# Side-chain substitutions in a minibinder against an Aspergillus AA1-like protein

The target is an AA1-like domain-containing protein from Aspergillus, and the sequence used may be just one domain of it. The binding site centres on its C-terminal β-strand, with neighbouring strands and loops alongside. All structures and binding effects described here are inferred by computation, not observed experimentally.

Target sequence: MQLTTTLFGLALSTLSLTSASPISYPSRRDSAALTWHVSNFTTGCSPGGCIYNFNILGVATKNTPGFNTTCSGTTTDSSSDDLVSCQNPLIKSRVKAEPYPLWNVRAEHEWILPGDAEFFAFGETNVTSSTPRFTIPVTEEYGVA

Starting minibinder, 63 residues: MSLEEKKKPFTFKAVARTGTEGIIMIFNFAIEILEENKDSPVELSVYIDKDGDLHIDIKFRRQ

Folding the sequences together gives this model.
Amino acid sequence: MQLTTTLFGLALSTLSLTSASPISYPSRRDSAALTWHVSNFTTGCSPGGCIYNFNILGVATKNTPGFNTTCSGTTTDSSSDDLVSCQNPLIKSRVKAEPYPLWNVRAEHEWILPGDAEFFAFGETNVTSSTPRFTIPVTEEYGVA
Amino acid sequence: MSLEEKKKPFTFKAVARTGTEGIIMIFNFAIEILEENKDSPVELSVYIDKDGDLHIDIKFRRQ
């Protein structure tokens, strides 16, 4: 009688504690780092400079909202990483000239959560004008919550 | 040169300024990042700064 009651009480307590279960996810996403998917990447150059256009998609995760937007602007060879807003102003980008034939594409995703929590993610990669589809690895995230 | 092979340390830096709710938020995000990079060596720092705000700094080496 007493032994069974004690064991059940302890088991119920431990079960409650373990109900904050770990996240279980099925697939191997080896170094499942956030990546952004670029499509329709184009550049066009004239004597006055170069322009760029692309679409960029970020798939939502548990803590990072998704986005799908279009980015455009003029290319730069400046060492500054000045970013310009995409059609979605939470997404910013810039395309910088590297030694021919490379472009360095950098993007930023800002998002705001309840309580004025603010997060940023950054990624960049090198591509050519003949690379209309590619991924950007997210390499830096930063938050104030 | 492979886009995937040139990776790059991944870094996450967050500070909680909204008390317990902010702390929970940055820990939840950190847990997700750790789970998504569990095969990578990690440097993790949790500290309180001079203003009393809790920080989480995470850096992963490439896979």
């Amino acid at each position: 009688m007493q032994l069974t009651t004690t064991l059940f009480g302890l088991a119920l307590s431990t079960l409650s504690l373990t109900s904050a279960s770990p996240i279980s996810y099925p697939s191997r996403r080896d170094s499942a780092a956030l990546t952004w998917h670029v499509s329709n990447f184009t550049t066009g150059c004239s004597p006055g400079g170069c322009i760029y256009n692309f679409n960029i998609l970020g798939v939502a995760t548990k803590n990072t909202p998704g986005f799908n937007t279009t980015c455009s602007g003029t290319t730069t060879d400046s060492s500054s990483d000045d970013l310009v807003s995409c059609q979605n102003p939470l997404i910013k980008s810039r395309v910088k000239a590297e030694p021919y034939p490379l472009w360095n594409v950098r993007a930023e995703h800002e998002w705001i959560l309840p309580g004025d929590a603010e997060f940023f993610a950054f990624g960049e990669t090198n591509v050519t004008s003949s690379t209309p589809r590619f991924t950007i690895p997210v390499t830096e995230e930063y938050g104030v919550a | 040169m492979s886009l995937e092979e040139k990776k790059k340390p991944f870094t996450f830096k967050a500070v909680a300024r909204t008390g317990t709710e902010g702390i929970i938020m940055i820990f939840n995000f950190a847990i997700e990042i750790l789970e998504e990079n569990k095969d990578s060596p990690v440097e993790l720092s949790v500290y309180i700064d001079k203003d009393g705000d809790l920080h989480i700094d995470i850096k992963f080496r490439r896979q």

At the start, the binder's first strand and the following loop form backbone hydrogen bonds with target Thr139, Glu141, Gly143 and Ala145. The binder's second helix sets Met25, Phe29 and Glu32 against the adjacent surface. Each trial makes one substitution in the incumbent, meaning the best design so far, and is judged against it.

## Trial 1: P9Y

With P9Y in the binder's first strand, predicted binding is greatly improved, and the variant becomes the incumbent. Both proline and tyrosine only graze target Thr139, so direct contact doesn't explain the gain.

The contacts change in the first helix instead. Binder Leu3 now rests against target Glu124 and Thr125, and binder Lys7 hydrogen-bonds to Thr125, while binder Lys8 leaves Thr139. Proline restricts backbone geometry, so replacing it may let this helix settle onto the target.

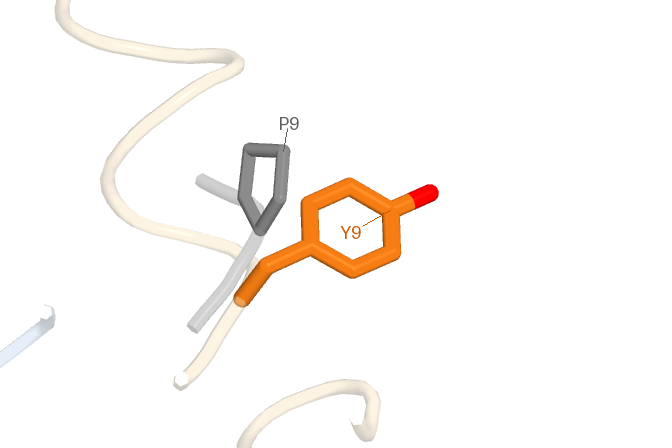
P9Y, with the old side chain in gray and the new one in orange; target residues, blue in other close-ups, are too distant to be drawn. Dashes in these pictures mark polar contacts in a single prediction; only those that persist from model to model count as bonds in the text.

## Trial 2: K38E

K38E reverses a charge in a binder loop and leaves predicted binding essentially unchanged, so the incumbent stays. The lysine has no steady partner, and the glutamate only brushes target Arg28. The binder repositions, gaining some contacts and losing others, apparently an even trade.

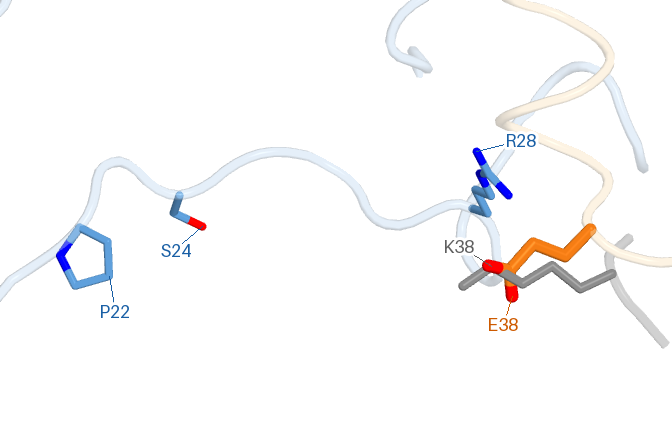
K38E with target Pro22, Ser24 and Arg28.

## Trial 3: T18G

The modelled interface improves with T18G, in the loop after the first strand, and the substitution is carried forward. Glycine gives up threonine's packing against target Ala145 but keeps the backbone hydrogen bond to it.

As the binder moves, its Phe12 gains contact with target Phe119, Tyr142 and Gly143, although some packing elsewhere is lost. A more flexible loop may help the strand seat itself.

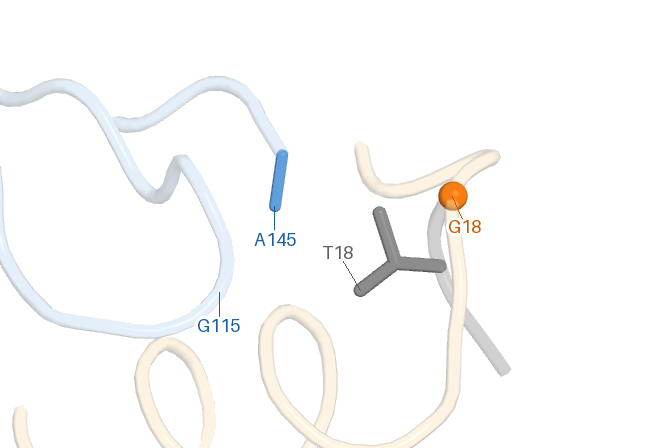
T18G with target Gly115 and Ala145.

## Trial 4: K13A

K13A, in the first strand, makes predicted binding much weaker and is discarded. Binder Lys13 forms backbone hydrogen bonds with target Glu141 and Gly143 and lies against Tyr142. Alanine holds no steady contact in the rearranged complex.

Alanine could in principle make the same backbone bonds, so lysine's long side chain probably supports the pairing by lying along the aromatic ring.

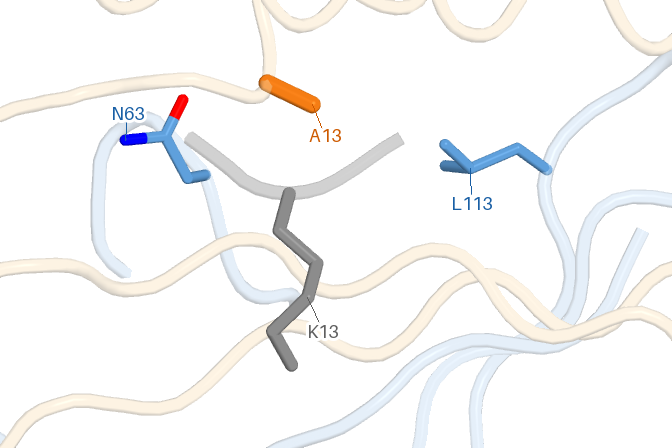
K13A with target Asn63 and Leu113, the old binder overlaid on the new pose.

## Trial 5: N37W

N37W, in the second helix, is predicted to destabilize the complex, so the asparagine stays. Binder Asn37 only skims target Arg29, whereas tryptophan sits against target Ala32 and Ala33. However, the binder shifts and its Glu21 loses target Pro114. Accommodating the bulky ring may cost more than the new contact provides.

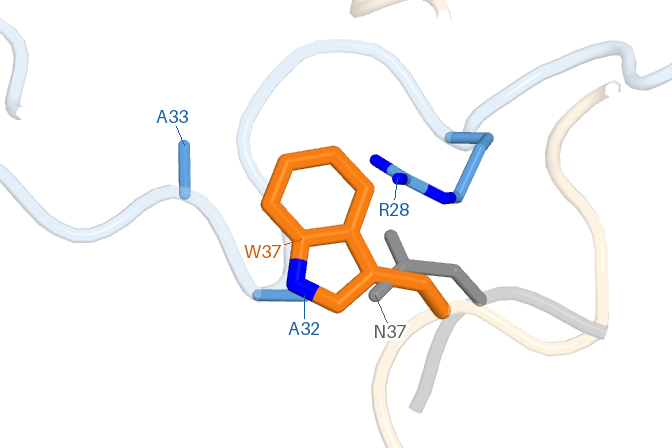
N37W with target Arg28, Ala32 and Ala33, the old binder overlaid on the new pose.

## Trial 6: K13I

Predicted binding is sharply reduced by K13I, and the incumbent keeps its lysine. The variant cannot be placed reliably on the target, so there are no new contacts to interpret. Isoleucine is hydrophobic and favors strands, yet it fails as alanine does. That suggests the position depends on lysine's reach, flexibility or charge.

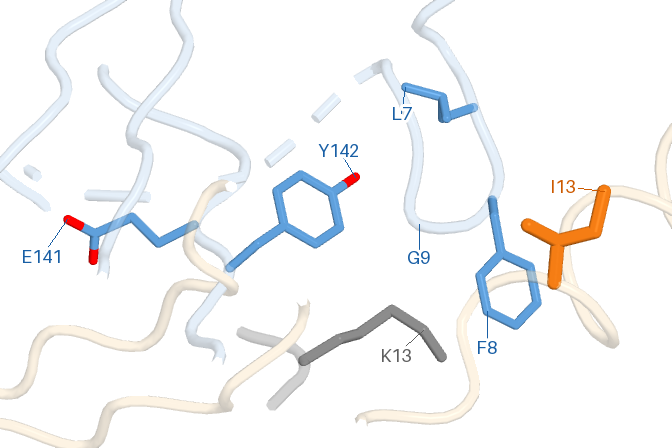
K13I laid onto the earlier design's pose, with target Leu7, Phe8, Gly9, Glu141 and Tyr142.

## Trial 7: V15K

V15K, further along the first strand, has little effect on predicted binding and is not adopted. Valine and lysine make the same backbone hydrogen bonds with target Gly143 and Ala145. This position seems to work through its main chain, which would explain why it accepts such different side chains.

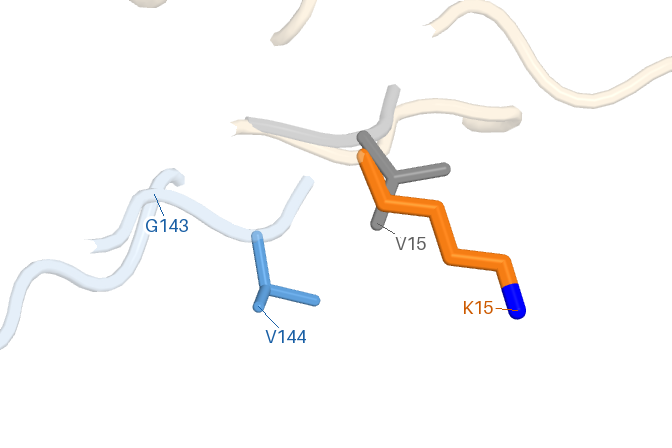
V15K with target Gly143 and Val144.

## Trial 8: E32R

The modelled interface deteriorates badly with E32R in the second helix, so the glutamate is retained. Binder Glu32 hydrogen-bonds to target Thr61 and Asn63, including the Asn63 backbone. Arginine still touches Asn63 but makes none of these bonds, and the binder moves.

A carboxylate accepts hydrogen bonds, while arginine's side chain donates them, so this target loop appears to need an acceptor. Nearby target Lys62 may also disfavor a positive charge.

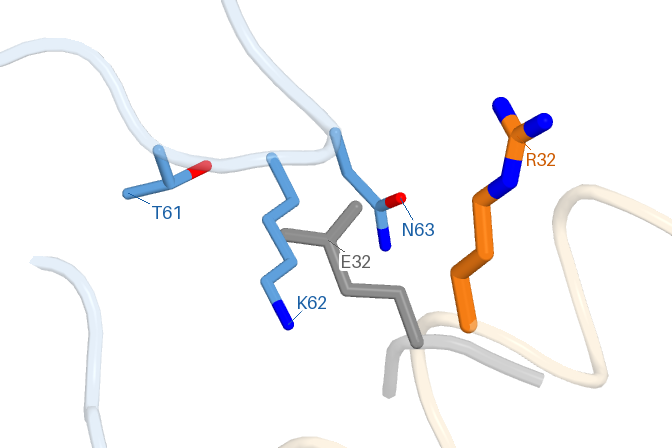
E32R with target Thr61, Lys62 and Asn63.

## Trial 9: K7D

K7D, in the first helix, is predicted to destabilize the complex severely and is dropped. Binder Lys7 hydrogen-bonds to target Thr125 and leans on Pro137, whereas aspartate makes only glancing contact with target Glu124. It is probably too short to replace lysine, and it brings a negative charge close to an acidic residue.

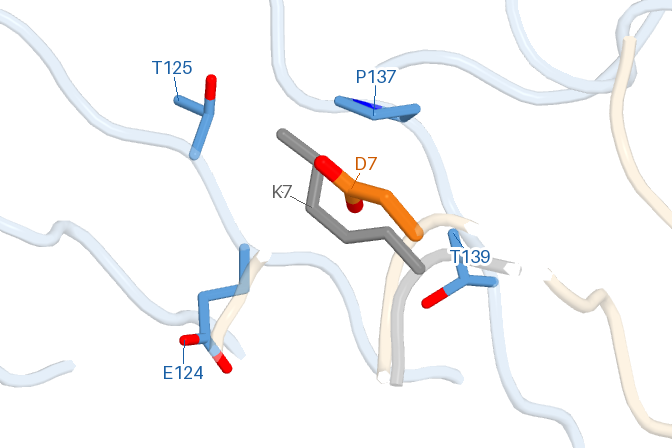
K7D with target Glu124, Thr125, Pro137 and Thr139.

## Trial 10: D39L

With D39L, in the loop after the second helix, predicted binding is weaker and the incumbent stands. Binder Asp39 forms a salt bridge with target Arg29. Leucine cannot do this, and it hardly reaches target Leu34 in the altered pose. The likely cost is a charge pair lost with little hydrophobic burial in return.

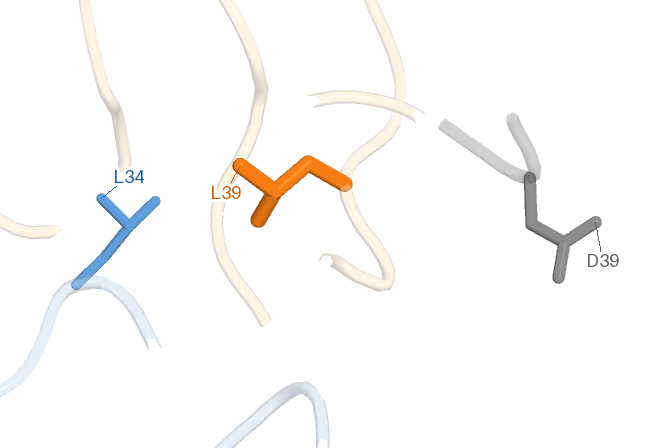
D39L with target Leu34, the old binder overlaid on the new pose.

## Trial 11: R17W

Predicted binding is about the same after R17W, in the loop following the first strand, so the arginine remains. Either residue makes a backbone hydrogen bond to target Ala145, and the indole ring adds no packing. As at binder position 15, the main chain appears to do the work.

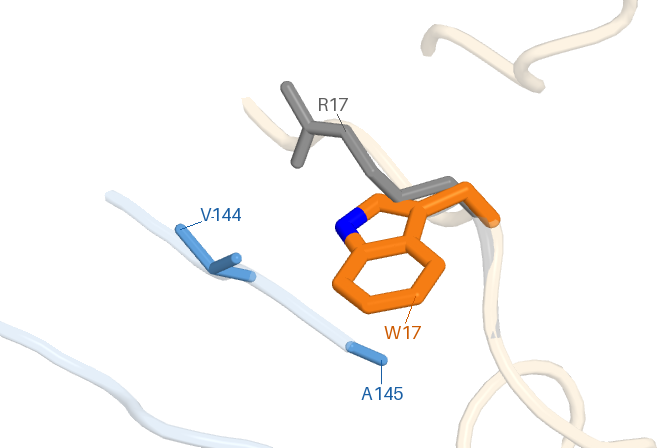
R17W with target Val144 and Ala145.

## Trial 12: F12I

F12I, in the first strand, greatly reduces predicted binding and is rejected. Binder Phe12 contacts target Phe119, Glu141, Tyr142 and Gly143, while isoleucine keeps only Glu141. The binder also shifts, its Ala14 losing target Gly143 and its Glu21 losing target Pro114 and Gly115.

Hydrophobicity alone seems insufficient here. A broad, flat ring can probably reach across to Phe119 in a way that a shorter, branched side chain cannot.

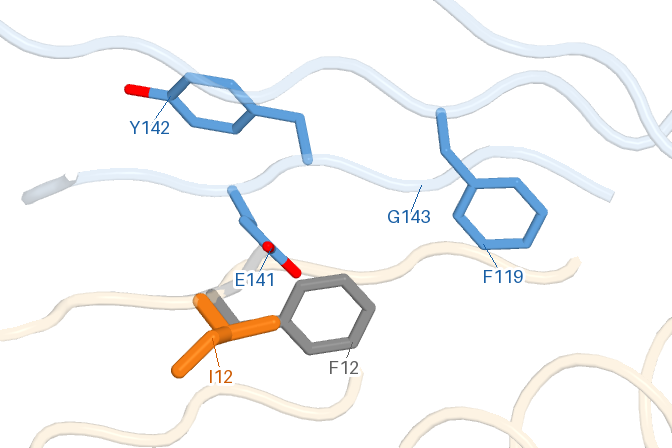
F12I with target Phe119, Glu141, Tyr142 and Gly143.

## Trial 13: L3G

L3G, in the first helix, leaves predicted binding far weaker, and the leucine is kept. Binder Leu3 nestles against target Glu124, Thr125 and Asn126, whereas glycine makes no lasting contact. Binder Lys7 also loses its hold on target Thr125 and Pro137. Glycine both removes the packing side chain and tends to destabilize helices, and either effect could release this segment.

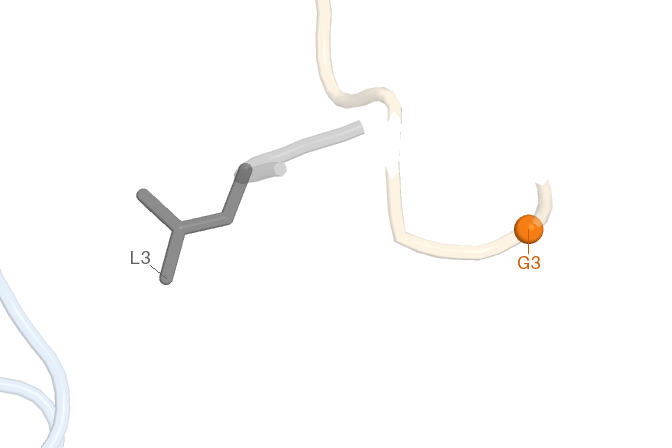
L3G with the old binder overlaid on the new pose and no target residue near enough to draw.

## Trial 14: F29R

F29R, in the second helix, is predicted to stabilize the complex and gives a new incumbent. Binder Phe29 lies against target Asn63, Trp111, Phe119 and Glu141. Arginine retains the packing with Phe119 and Glu141, and adds a hydrogen bond to target Thr64 and a salt bridge to Glu141. Its aliphatic stem and charged tip plausibly suit this partly aromatic, partly polar patch.

The binder adjusts, and its Phe12 loses target Tyr142 and Gly143. Several unfavorable trials share that loss, so it is unlikely to explain their outcomes by itself.

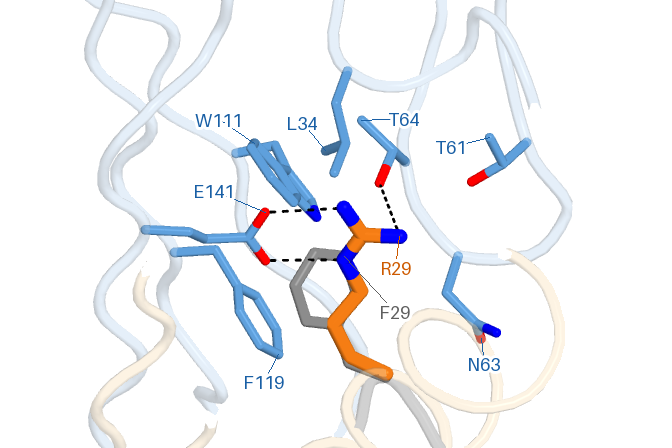
F29R with target Asn63, Thr64, Trp111, Phe119 and Glu141 among the residues drawn, the old binder overlaid on the new pose.

## Trial 15: D49E

D49E, in the second strand, makes no appreciable difference to predicted binding and is not taken up. Neither acidic residue has a steady contact with the target, so the extra methylene presumably has nothing to engage.

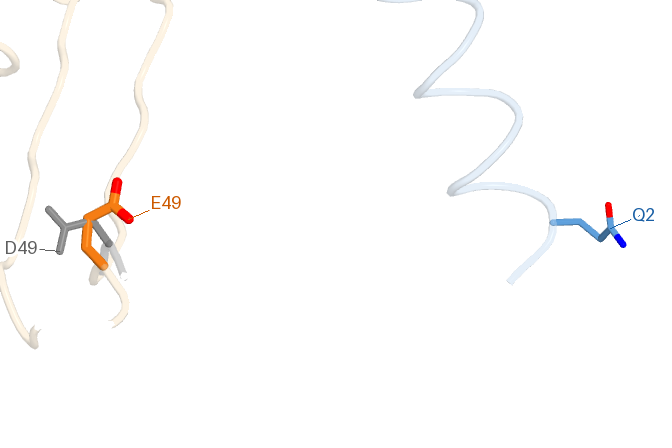
D49E with target Gln2.

## Trial 16: K50E

After K50E, in the adjoining loop, predicted binding is effectively unchanged and the incumbent holds. Neither lysine nor glutamate engages the target consistently, which fits the tolerance of a charge reversal here.

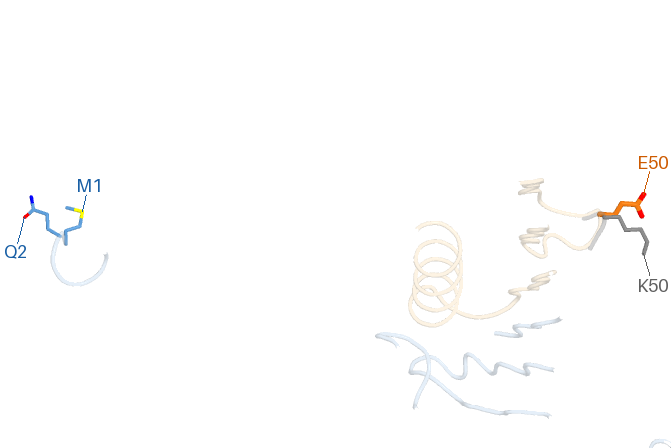
K50E with target Met1 and Gln2.

## The design with P9Y, T18G and F29R

The best design of the series carries P9Y, T18G and F29R. Its predicted binding is much stronger than that of the start, and its interface is modelled with confidence.

Final sequence: MSLEEKKKYFTFKAVARGGTEGIIMIFNRAIEILEENKDSPVELSVYIDKDGDLHIDIKFRRQ

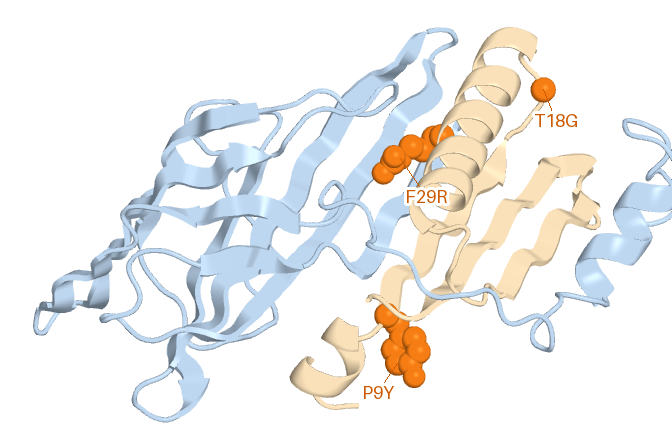
The whole final complex, with the target in pale blue, the binder in pale orange and the side chains that differ from the start as orange spheres.

## What this target wants from a binder

The predictions favor a binder strand paired with the target's C-terminal strand from Thr139 to Ala145, through backbone bonds at binder positions 11, 13, 15 and 17. Side chains count at position 12, where an aromatic ring reaches target Phe119, and at 13, where lysine lies against target Tyr142. On either side, tyrosine is preferred to proline at 9 and glycine to threonine at 18, possibly for conformational reasons.

The helices extend this interface. The models favor a hydrophobic side chain such as leucine at binder position 3 and a long donor such as lysine at 7, both near target Thr125. They also favor arginine at 29 for target Thr64 and Glu141, and an acceptor such as glutamate at 32 for target Thr61 and Asn63. In the next loop, aspartate at 39 is preferred to leucine.

The predictions argue against shortening the side chains at binder positions 3, 7, 12 and 13, reversing the charge at 7 or 32, or adding a bulky ring at 37. Positions 15, 17, 38, 49 and 50 tolerate the substitutions tried, with no predicted benefit.